Side-chain swaps in an antibody against DNA polymerase III chi

The target was the chi subunit of DNA polymerase III from Aliidiomarina: MATATFYLLDDIGDAQLLPFICQQVSHFFRQGQRVLVMAEDQAQAEALDELLWQLPVDAFVPHHLSGEGGQGSPVEISWPQQANAAMRQVVINLATQAPSVAARAQRVVDVVPVETTQRAAARERFKQYRQFGLQPHTAHAELTRN

The starting antibody Fv, numbered sequentially along each chain, was: VH: EVQLVQSGAEVKKPGASVKVSCKASGYTLTLPFSYWVRQAPGQGLEWIGEIYLPNMRINFNEKFKSRATLTVDTSTSTAYLELSSLRSEDTAVYYCARGNNMDYWGQGTLVTVSS VL: DIQMTQSPSSLSASVGDRVTITCKASQNVLGVLAWFQQKPGKAPKGLIRSASVRFSGVPSRFSGSGSGTDFTLTISSLQPEDFATYYCQQSSSVPFTFGQGTKVEIK

Predicted complex (target, then binder):
């Protein structure tokens, strides 16, 4: 059954979002999964692209930005204004609105931020994933050591 | 450590306004919300509203939006709640709180509205 | 608005008893659920946040569980200082709302 997991950021804080996403990307990569990360915008996509070369510290995760080549990379980073995002088994969402590609994913990762307005947006995405036929649920976000 | 100290009790007549202060001391840089909650005598807790300090965004319980004003003076680390057009049902203890999850609370300020 | 309903409204228990308090939300709160303790004449004190995470300094006899709309606060071995009123609170959707409270009395 296809699932959507919403990680509560209360324990690590909103500032740790991108490090947490890098950890999630690495996890699915190690499981042999192909991953699409839907960033909020191009600036966030580029920030995550750079950060993923550094985190997790002892991991190498091949990745590329959507539309810039790198066909065959297990991880693609895109944003809503980029029309050509590839469909993947795992969708990690940072965008305010649920991406349409999530409707066909086997696994969706999303977050519940600490900031109140962003929590309201997460609640709407939770409803949308249910309408897509996913089973959404919540979990606690943790950053693992080393 | 972090302490929130509120202004003293007030007695007001119906139709007046009240302004309650909440001064934060200690290390508050990681406490981004300033909240206000009230509790009428013998009753439960009621959320009034919040300020998200990084961008000063305010959210209100709609019940209070037309009568309440939330402000923060960052130079003195003091938050304020002003409630206008007071009625007898506004008699309550008013609390301030700070943090992501109302981690720290003030001691409360009793506001009594009576003729 | 999301309504929060606690059960029971009050209870009496002996020192050492296991106490459970339930909280039901009228809509899914995404696990953004807290528990507060309030003693007479005092400000509320945070016990549990995010459904199951204890605030700093809270004794391990306090635990929270649940998801979606149904949540539970458990006190595994009631102590004399646990006489208080307990409130659940959702902060998933504005306005944030509290349950009506559960008064715990020590026999």
């Amino acid at each position: 059954m296809a699932t959507a997991t919403f990680y509560l950021l209360d324990d690590i804080g909103d500032a740790q979002l991108l490090p947490f996403i890098c950890q999630q990307v690495s996890h699915f990569f190690r499981q042999g999964q192909r991953v699409l990360v839907m960033a909020e915008d191009q600036a966030q996509a580029e920030a995550l692209d750079e950060l993923l070369w550094q985190l997790p510290v002892d991991a190498f995760v091949p990745h590329h930005l959507s539309g810039e080549g790198g066909q065959g990379s297990p991880v693609e980073i895109s944003w809503p204004q980029q029309a050509n995002a590839a469909m993947r088994q795992v969708v990690i969402n940072l965008a305010t609105q649920a991406p349409s590609v999530a409707a066909r994913a086997q696994r969706v990762v999303d977050v519940v931020p600490v900031e109140t307005t962003q929590r309201a947006a997460a609640r709407e995405r939770f409803k949308q994933y249910r309408q897509f036929g996913l089973q959404p649920h919540t979990a606690h976000a943790e950053l693992t050591r080393n | 450590e972090v302490q929130l100290v509120q202004s003293g009790a007030e007695v007001k007549k119906p139709g007046a306004s009240v302004k309650v202060s909440c001064k934060a001391s200690g290390y508050t840089l990681t406490l981004p919300f300033s909240y206000w909650v009230r509790q009428a005598p013998g009753q439960g807790l009621e959320w009034i509203g919040e300020i998200y300090l990084p961008n000063m965004r305010i959210n209100f319980n709609e019940k209070f939006k037309s009568r309440a004003t939330l402000t923060v003076d960052t130079s003195t680390s003091t938050a304020y709640l002003e409630l206008s057009s007071l009625r007898s049902e506004d008699t309550a203890v008013y609390y301030c709180a700070r943090g992501n999850n109302m981690d720290y609370w003030g001691q409360g300020t009793l506001v009594t509205v009576s003729s | 608005d999301i309504q929060m309903t606690q059960s029971p409204s009050s209870l009496s228990a002996s020192v050492g008893d296991r106490v459970t308090i339930t909280c039901k939300a009228s809509q899914n709160v995404l696990g953004v659920l807290a528990w507060f303790q309030q003693k007479p004449g005092k400000a509320p004190k945070g016990l549990i946040r995010s459904a199951s995470v204890r605030f700093s300094g809270v004794p391990s006899r306090f635990s929270g569980s649940g998801s979606g709309t149904d949540f539970t606060l458990t006190i595994s071995s009631l102590q004399p200082e646990d006489f208080a009123t307990y409130y659940c609170q959702q902060s998933s959707s504005v306005p944030f709302t509290f349950g009506q409270g559960t008064k715990v009395e020590i026999k």

All structures and changes in binding described here were computed, and none was checked by measurement.

The first mutant carried light-chain F96S in CDR-L3, where Phe96 lay against target Thr116. Predicted affinity rose sharply, and this mutant became the template. Ser96 made no lasting contact, while heavy-chain Phe33 lost its contact with target Glu115 and light-chain Ser91 lost a hydrogen bond to target Arg119. These losses do not explain the gain, though the ring may have crowded Thr116.

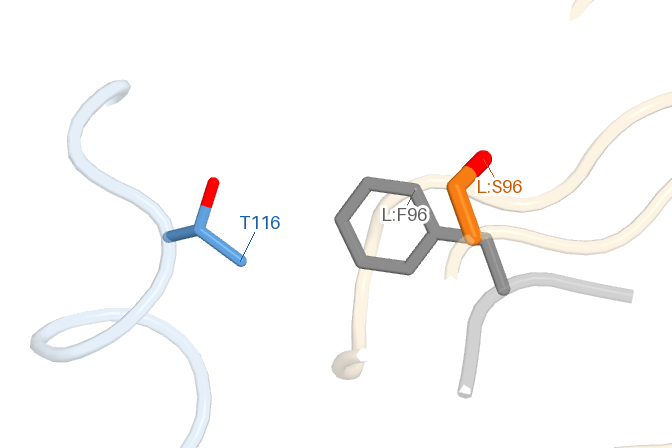
Light-chain F96S beside target Thr116, with the old side chain gray, the new one orange and target residues blue. Each close-up shows one of several predicted models, with close polar atoms joined by dashes; a bond that most other predictions lack is treated as absent in the text.

Heavy-chain N100T was combined with light-chain L30Y and R49Y. Asn100, in CDR-H3, had hydrogen-bonded to the backbone of target Asp10. Leu30, in CDR-L1, had nestled among target Val112, Ala122, Arg123 and Phe126, and framework Arg49 had formed a salt bridge with target Asp11. The predicted effect was strongly negative. No reliable binding arrangement emerged, so the cause was uncertain, although tyrosine could not have supplied the charge of Arg49.

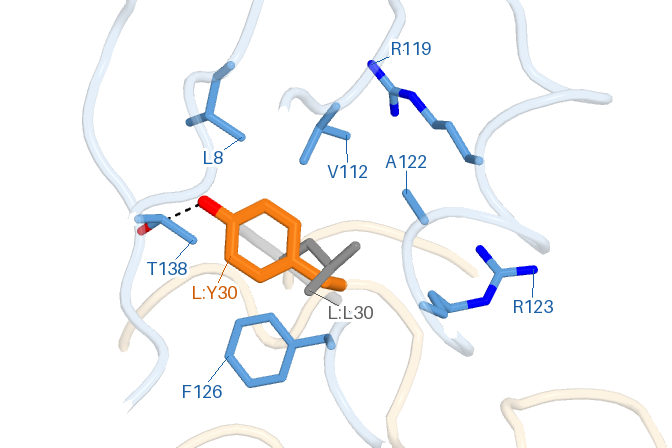
Light-chain L30Y among target Val112, Ala122, Arg123 and Phe126.

Light-chain S93Q lengthened a CDR-L3 residue that hydrogen-bonded to target Arg123. Predicted affinity fell. Gln93 kept a bond to Arg123, but neighboring Val94 lost contact with target Thr116, suggesting that the longer side chain disturbed the loop.

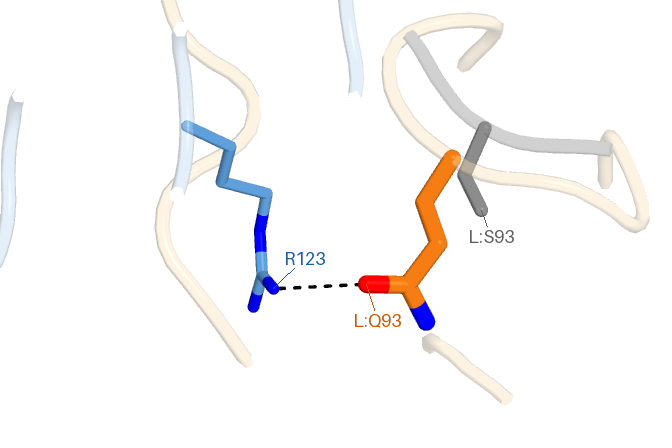
Light-chain S93Q beside target Arg123.

Light-chain L30V shortened the leucine lying among target Val112, Ala122, Arg123 and Phe126. This brought a steep fall in predicted affinity. Val30 reached only Arg123 and Phe126. Though still hydrophobic, valine was probably too short to fill this largely nonpolar patch.

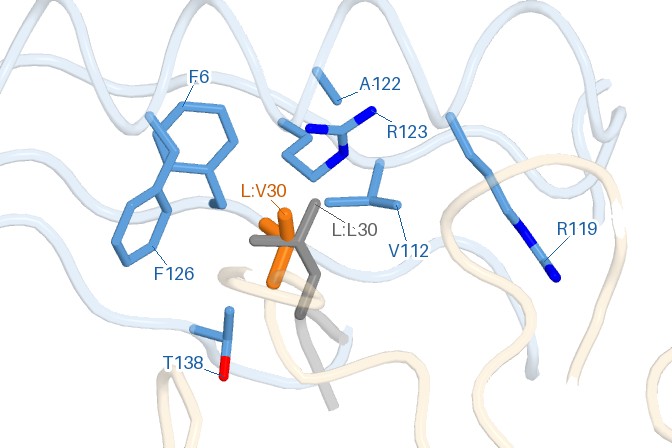
Light-chain L30V near target Val112, Ala122, Arg123 and Phe126.

The next mutant joined heavy-chain N100L to light-chain L30F and V94A. Asn100 had bonded to the target's Asp10 backbone, Leu30 had occupied the Val112 patch, and Val94 had rested on target Thr116. The predicted effect was negative. Leu100 touched target Asp10 and Val114 but could not replace the hydrogen bond, Phe30 missed Val112 and Ala122, and Ala94 only grazed Thr116. Light-chain Ser50 and Val53 also lost contact with target Asp10 and His140, respectively. Any of the swaps could have contributed.

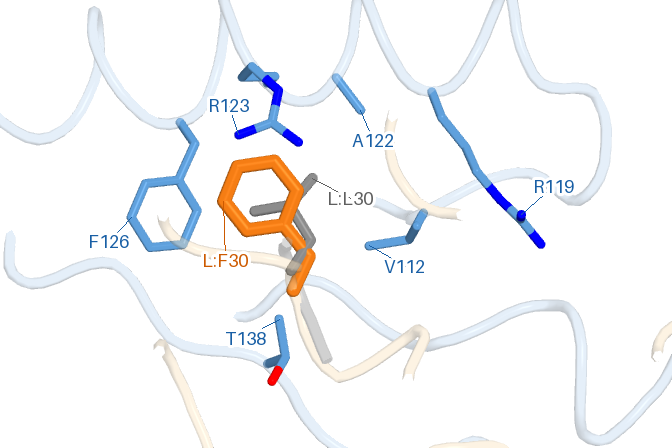
Light-chain L30F near target Val112, Arg123 and Phe126.

Light-chain G31A, R49Y and S92E came together. Gly31 had brushed target Leu8, Arg49 had paired with target Asp11, and Ser92 had bonded to target Arg123 through both backbone and side chain. Predicted affinity dropped greatly, and the complex could not be modelled with confidence. That this happened in both mutants containing R49Y hinted that the salt bridge mattered, but the swap was never tested alone.

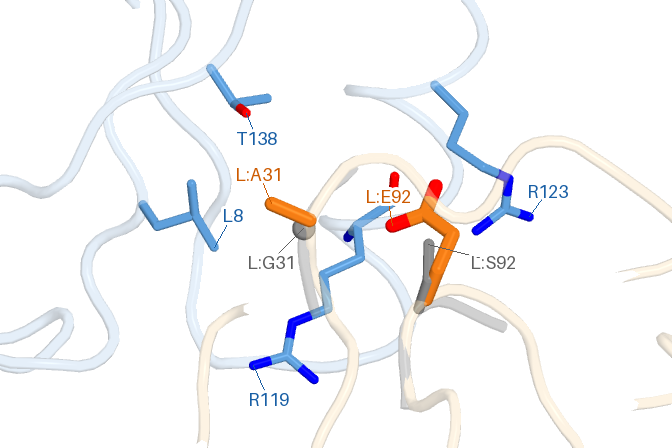
Light-chain S92E and G31A, laid onto the earlier pose, near target Leu8, Arg119 and Arg123.

Heavy-chain F33Y, in CDR-H1, was paired with light-chain S50Q, in CDR-L2. Phe33 had leaned on target Val114, and Ser50 had hydrogen-bonded to target Asp10. Predicted affinity rose, making this the new template. Tyr33 kept the Val114 contact and added hydrogen bonds to the Val114 and Thr116 backbone and the Thr116 side chain. Gln50 gave up the serine's bond but spread across target Leu8, Asp10 and His140, and heavy-chain Asn55 gained a bond to target Glu115. The added hydroxyl and the longer reach were both plausible contributors.

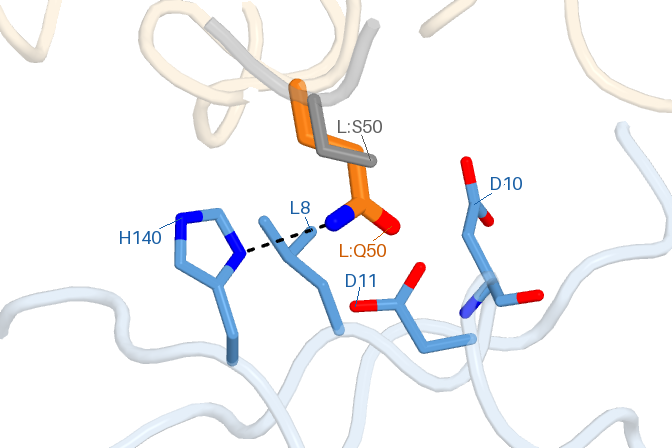
Light-chain S50Q near target Leu8, Asp10 and His140.

Light-chain S96F restored the original ring in place of a serine with no stable target contact. The predicted effect was large and negative. Phe96 again met target Thr116, and heavy-chain Asn55 lost its bond to Glu115. With the swap now tested in both directions, the likeliest reading was that this ring hindered the surrounding fit despite touching the target.

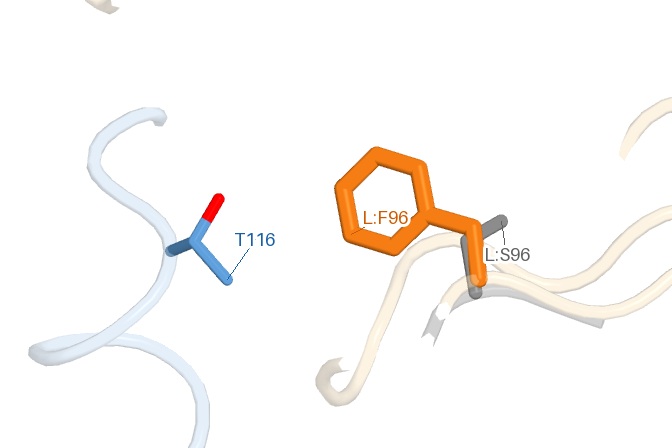
Light-chain S96F beside target Thr116.

Heavy-chain D103E altered a CDR-H3 residue without persistent target contacts, while light-chain S92E replaced a serine bonded to target Arg123. Predicted affinity declined. Glu103 remained unengaged, and Glu92 lay against target Arg119 and Arg123, forming a salt bridge with the latter. That bridge may not have repaid the lost hydrogen bonds and the cost of stripping water from a charge, though D103E could also have been responsible.

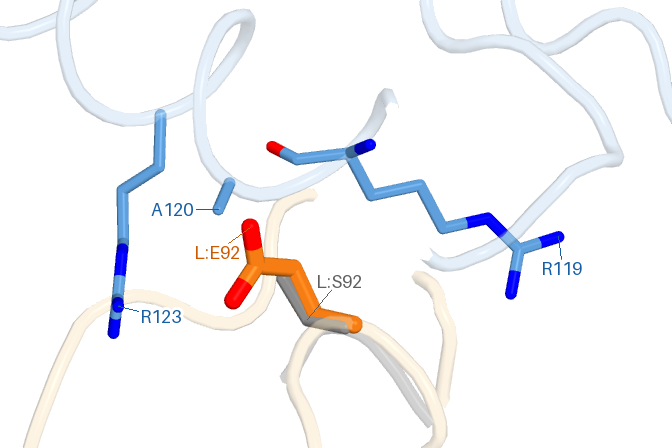
Light-chain S92E near target Arg119 and Arg123.

Light-chain V32L enlarged a CDR-L1 valine resting on target Arg119. Predicted affinity was essentially unchanged, and the template was kept. Leu32 made the same contact, so the site apparently had room for either aliphatic side chain.

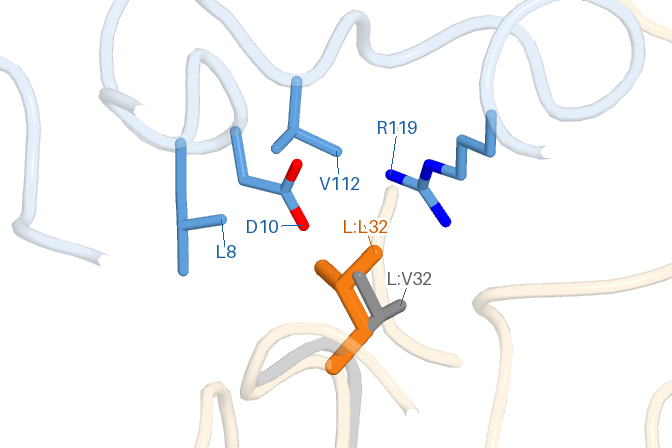
Light-chain V32L near target Leu8 and Arg119.

Another mutant combined light-chain N28F, S91D and S93E. Asn28 had skimmed target Arg123 and Phe126, the Ser91 backbone had bonded to target Arg119, and Ser93 had bonded to Arg123. The predicted effect was heavily negative. With no dependable model of the complex, the reason remained open, but placing acids near the target's arginines was evidently not enough.

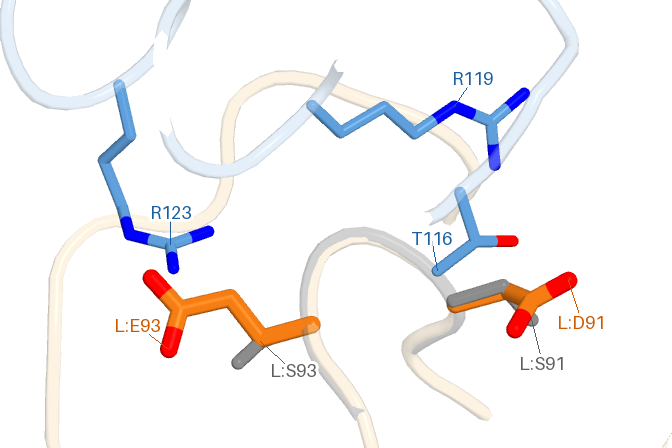
Light-chain S93E and S91D, laid onto the earlier pose, near target Thr116, Arg119 and Arg123.

Heavy-chain Y52W, in CDR-H2, accompanied light-chain S52R and S92F. Tyr52 had lain against target Glu115, while Ser52 and Ser92 had hydrogen-bonded to target His140 and Arg123, respectively. Predicted affinity fell a long way. Trp52 covered target Val114 and Glu115, Arg52 found no steady partner, and Phe92 touched Arg119 and Arg123 without hydrogen bonding. Light-chain Gln27 gained a bond to Arg123, but light-chain Ser93 and heavy-chain Asn55 lost theirs to the target. Added bulk seemed a poor trade for these polar contacts.

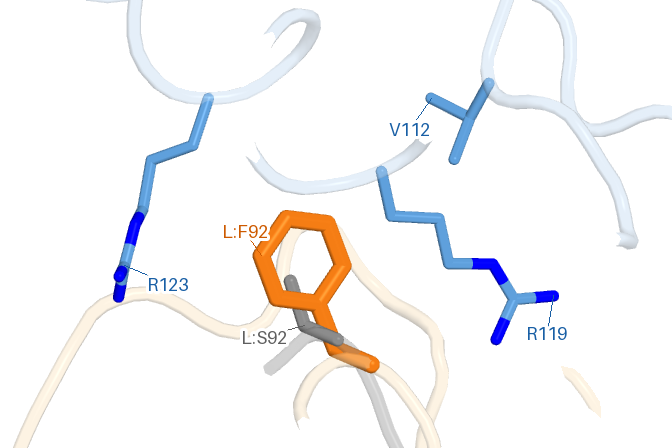
Light-chain S92F near target Arg119 and Arg123.

Heavy-chain P32E was tried with light-chain V32L and V53W. Pro32, in CDR-H1, had scarcely reached target Val114, Val32 had rested on target Arg119, and Val53, in CDR-L2, had touched target His140. The predicted effect was positive, and the mutant became the template. Glu32 met target Gly13 and hydrogen-bonded to the Asp14 backbone, Leu32 reached Leu8 as well as Arg119, and Trp53 lay against His140. Heavy-chain Asn59 and Asn101 gained bonds to target Thr116 and Asp11, although heavy-chain Tyr33 lost its bond to the Val114 backbone and light-chain Ser93 its bond to Arg123. Because V32L alone had been neutral, the new loop contact or the broader ring probably mattered more, though the swaps may have cooperated.

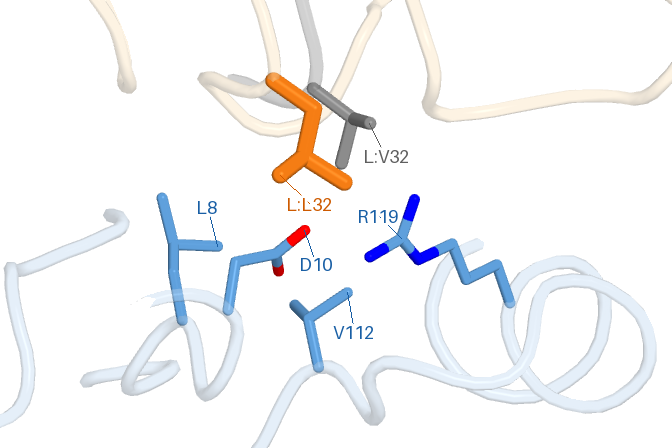
Light-chain V32L among target Leu8, Asp10, Val112 and Arg119.

Light-chain Q50S, W53S and S92D were introduced together. Gln50 had touched target Leu8 and bonded to His140, Trp53 had lain against His140, and Ser92 had bonded to target Arg123. There was a large fall in predicted affinity. Ser50 bonded to target Asp10, Ser53 bonded to and still touched His140, and Asp92 formed a salt bridge with Arg123. However, heavy-chain Tyr33 and Asn101 lost bonds to Thr116 and Asp11, and light-chain Arg49 fitted less closely against Asp11. The smaller side chains may have left the Leu8 and His140 surface poorly covered.

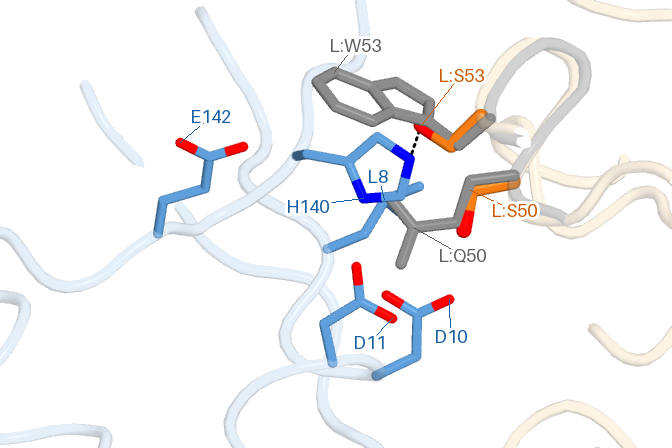
Light-chain Q50S and W53S near target Leu8, Asp10 and His140.

Light-chain N28R and L30H changed an asparagine that grazed target Arg123 and Phe126 and the leucine that contacted those residues and Val112. Predicted affinity fell markedly. The antibody adopted a different pose, with His30 against target Gln131 and Phe132 and Arg28 making no lasting contact. Losing a hydrophobic anchor, or bringing a positive charge near Arg123, could have disfavored the original position.

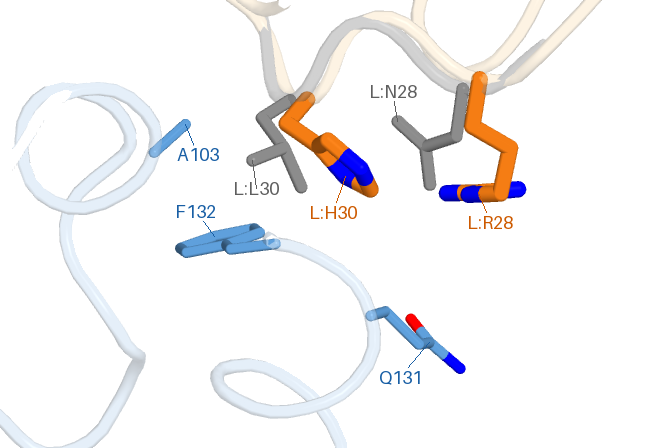
Light-chain L30H and N28R, with the old binder laid onto the new pose, near target Gln131 and Phe132.

The best design overall carried heavy-chain P32E and F33Y with light-chain V32L, S50Q, V53W and F96S. Its predicted affinity was far above that of the starting antibody, and its interface was modelled confidently. Its sequence was: VH: EVQLVQSGAEVKKPGASVKVSCKASGYTLTLEYSYWVRQAPGQGLEWIGEIYLPNMRINFNEKFKSRATLTVDTSTSTAYLELSSLRSEDTAVYYCARGNNMDYWGQGTLVTVSS VL: DIQMTQSPSSLSASVGDRVTITCKASQNVLGLLAWFQQKPGKAPKGLIRQASWRFSGVPSRFSGSGSGTDFTLTISSLQPEDFATYYCQQSSSVPSTFGQGTKVEIK

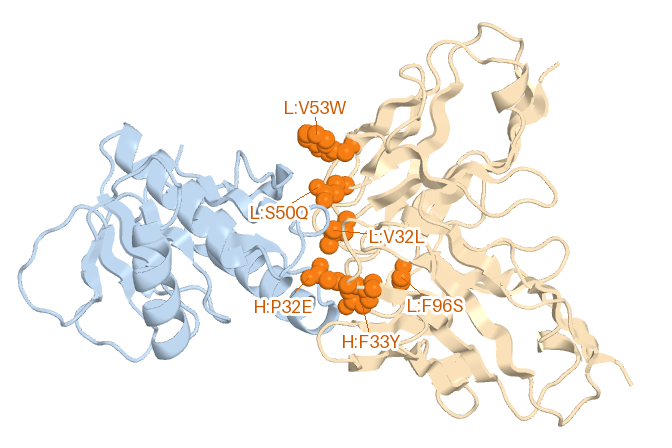
The final complex, with the target pale blue, the binder pale orange and side chains differing from the start as orange spheres.

The predictions most clearly favored two light-chain features: leucine at position 30, against target Val112, Arg123 and Phe126, and a small serine instead of phenylalanine at position 96, near Thr116. Around target Val114 to Thr117, they favored an aromatic and polar heavy-chain surface built from Tyr33, Glu50, Tyr52, Asn55, Arg57 and Asn59. The target's Asp10 to Asp14 loop was met by hydrogen bonds from heavy-chain Glu32, Tyr52, Asn100 and Asn101 and by a salt bridge from light-chain Arg49. Light-chain Gln50 and Trp53 covered the Leu8 and His140 surface, and position 32 accepted valine or leucine against Arg119. Most of these preferences rested on combined swaps or unchanged contacts and were therefore less certain.

The predictions also favored keeping the small serines at light-chain positions 91 to 93, facing target Arg119 and Arg123. Mutants that placed acidic or larger residues there, removed Arg49 or replaced Leu30 all had lower predicted affinity, even when they gained a salt bridge.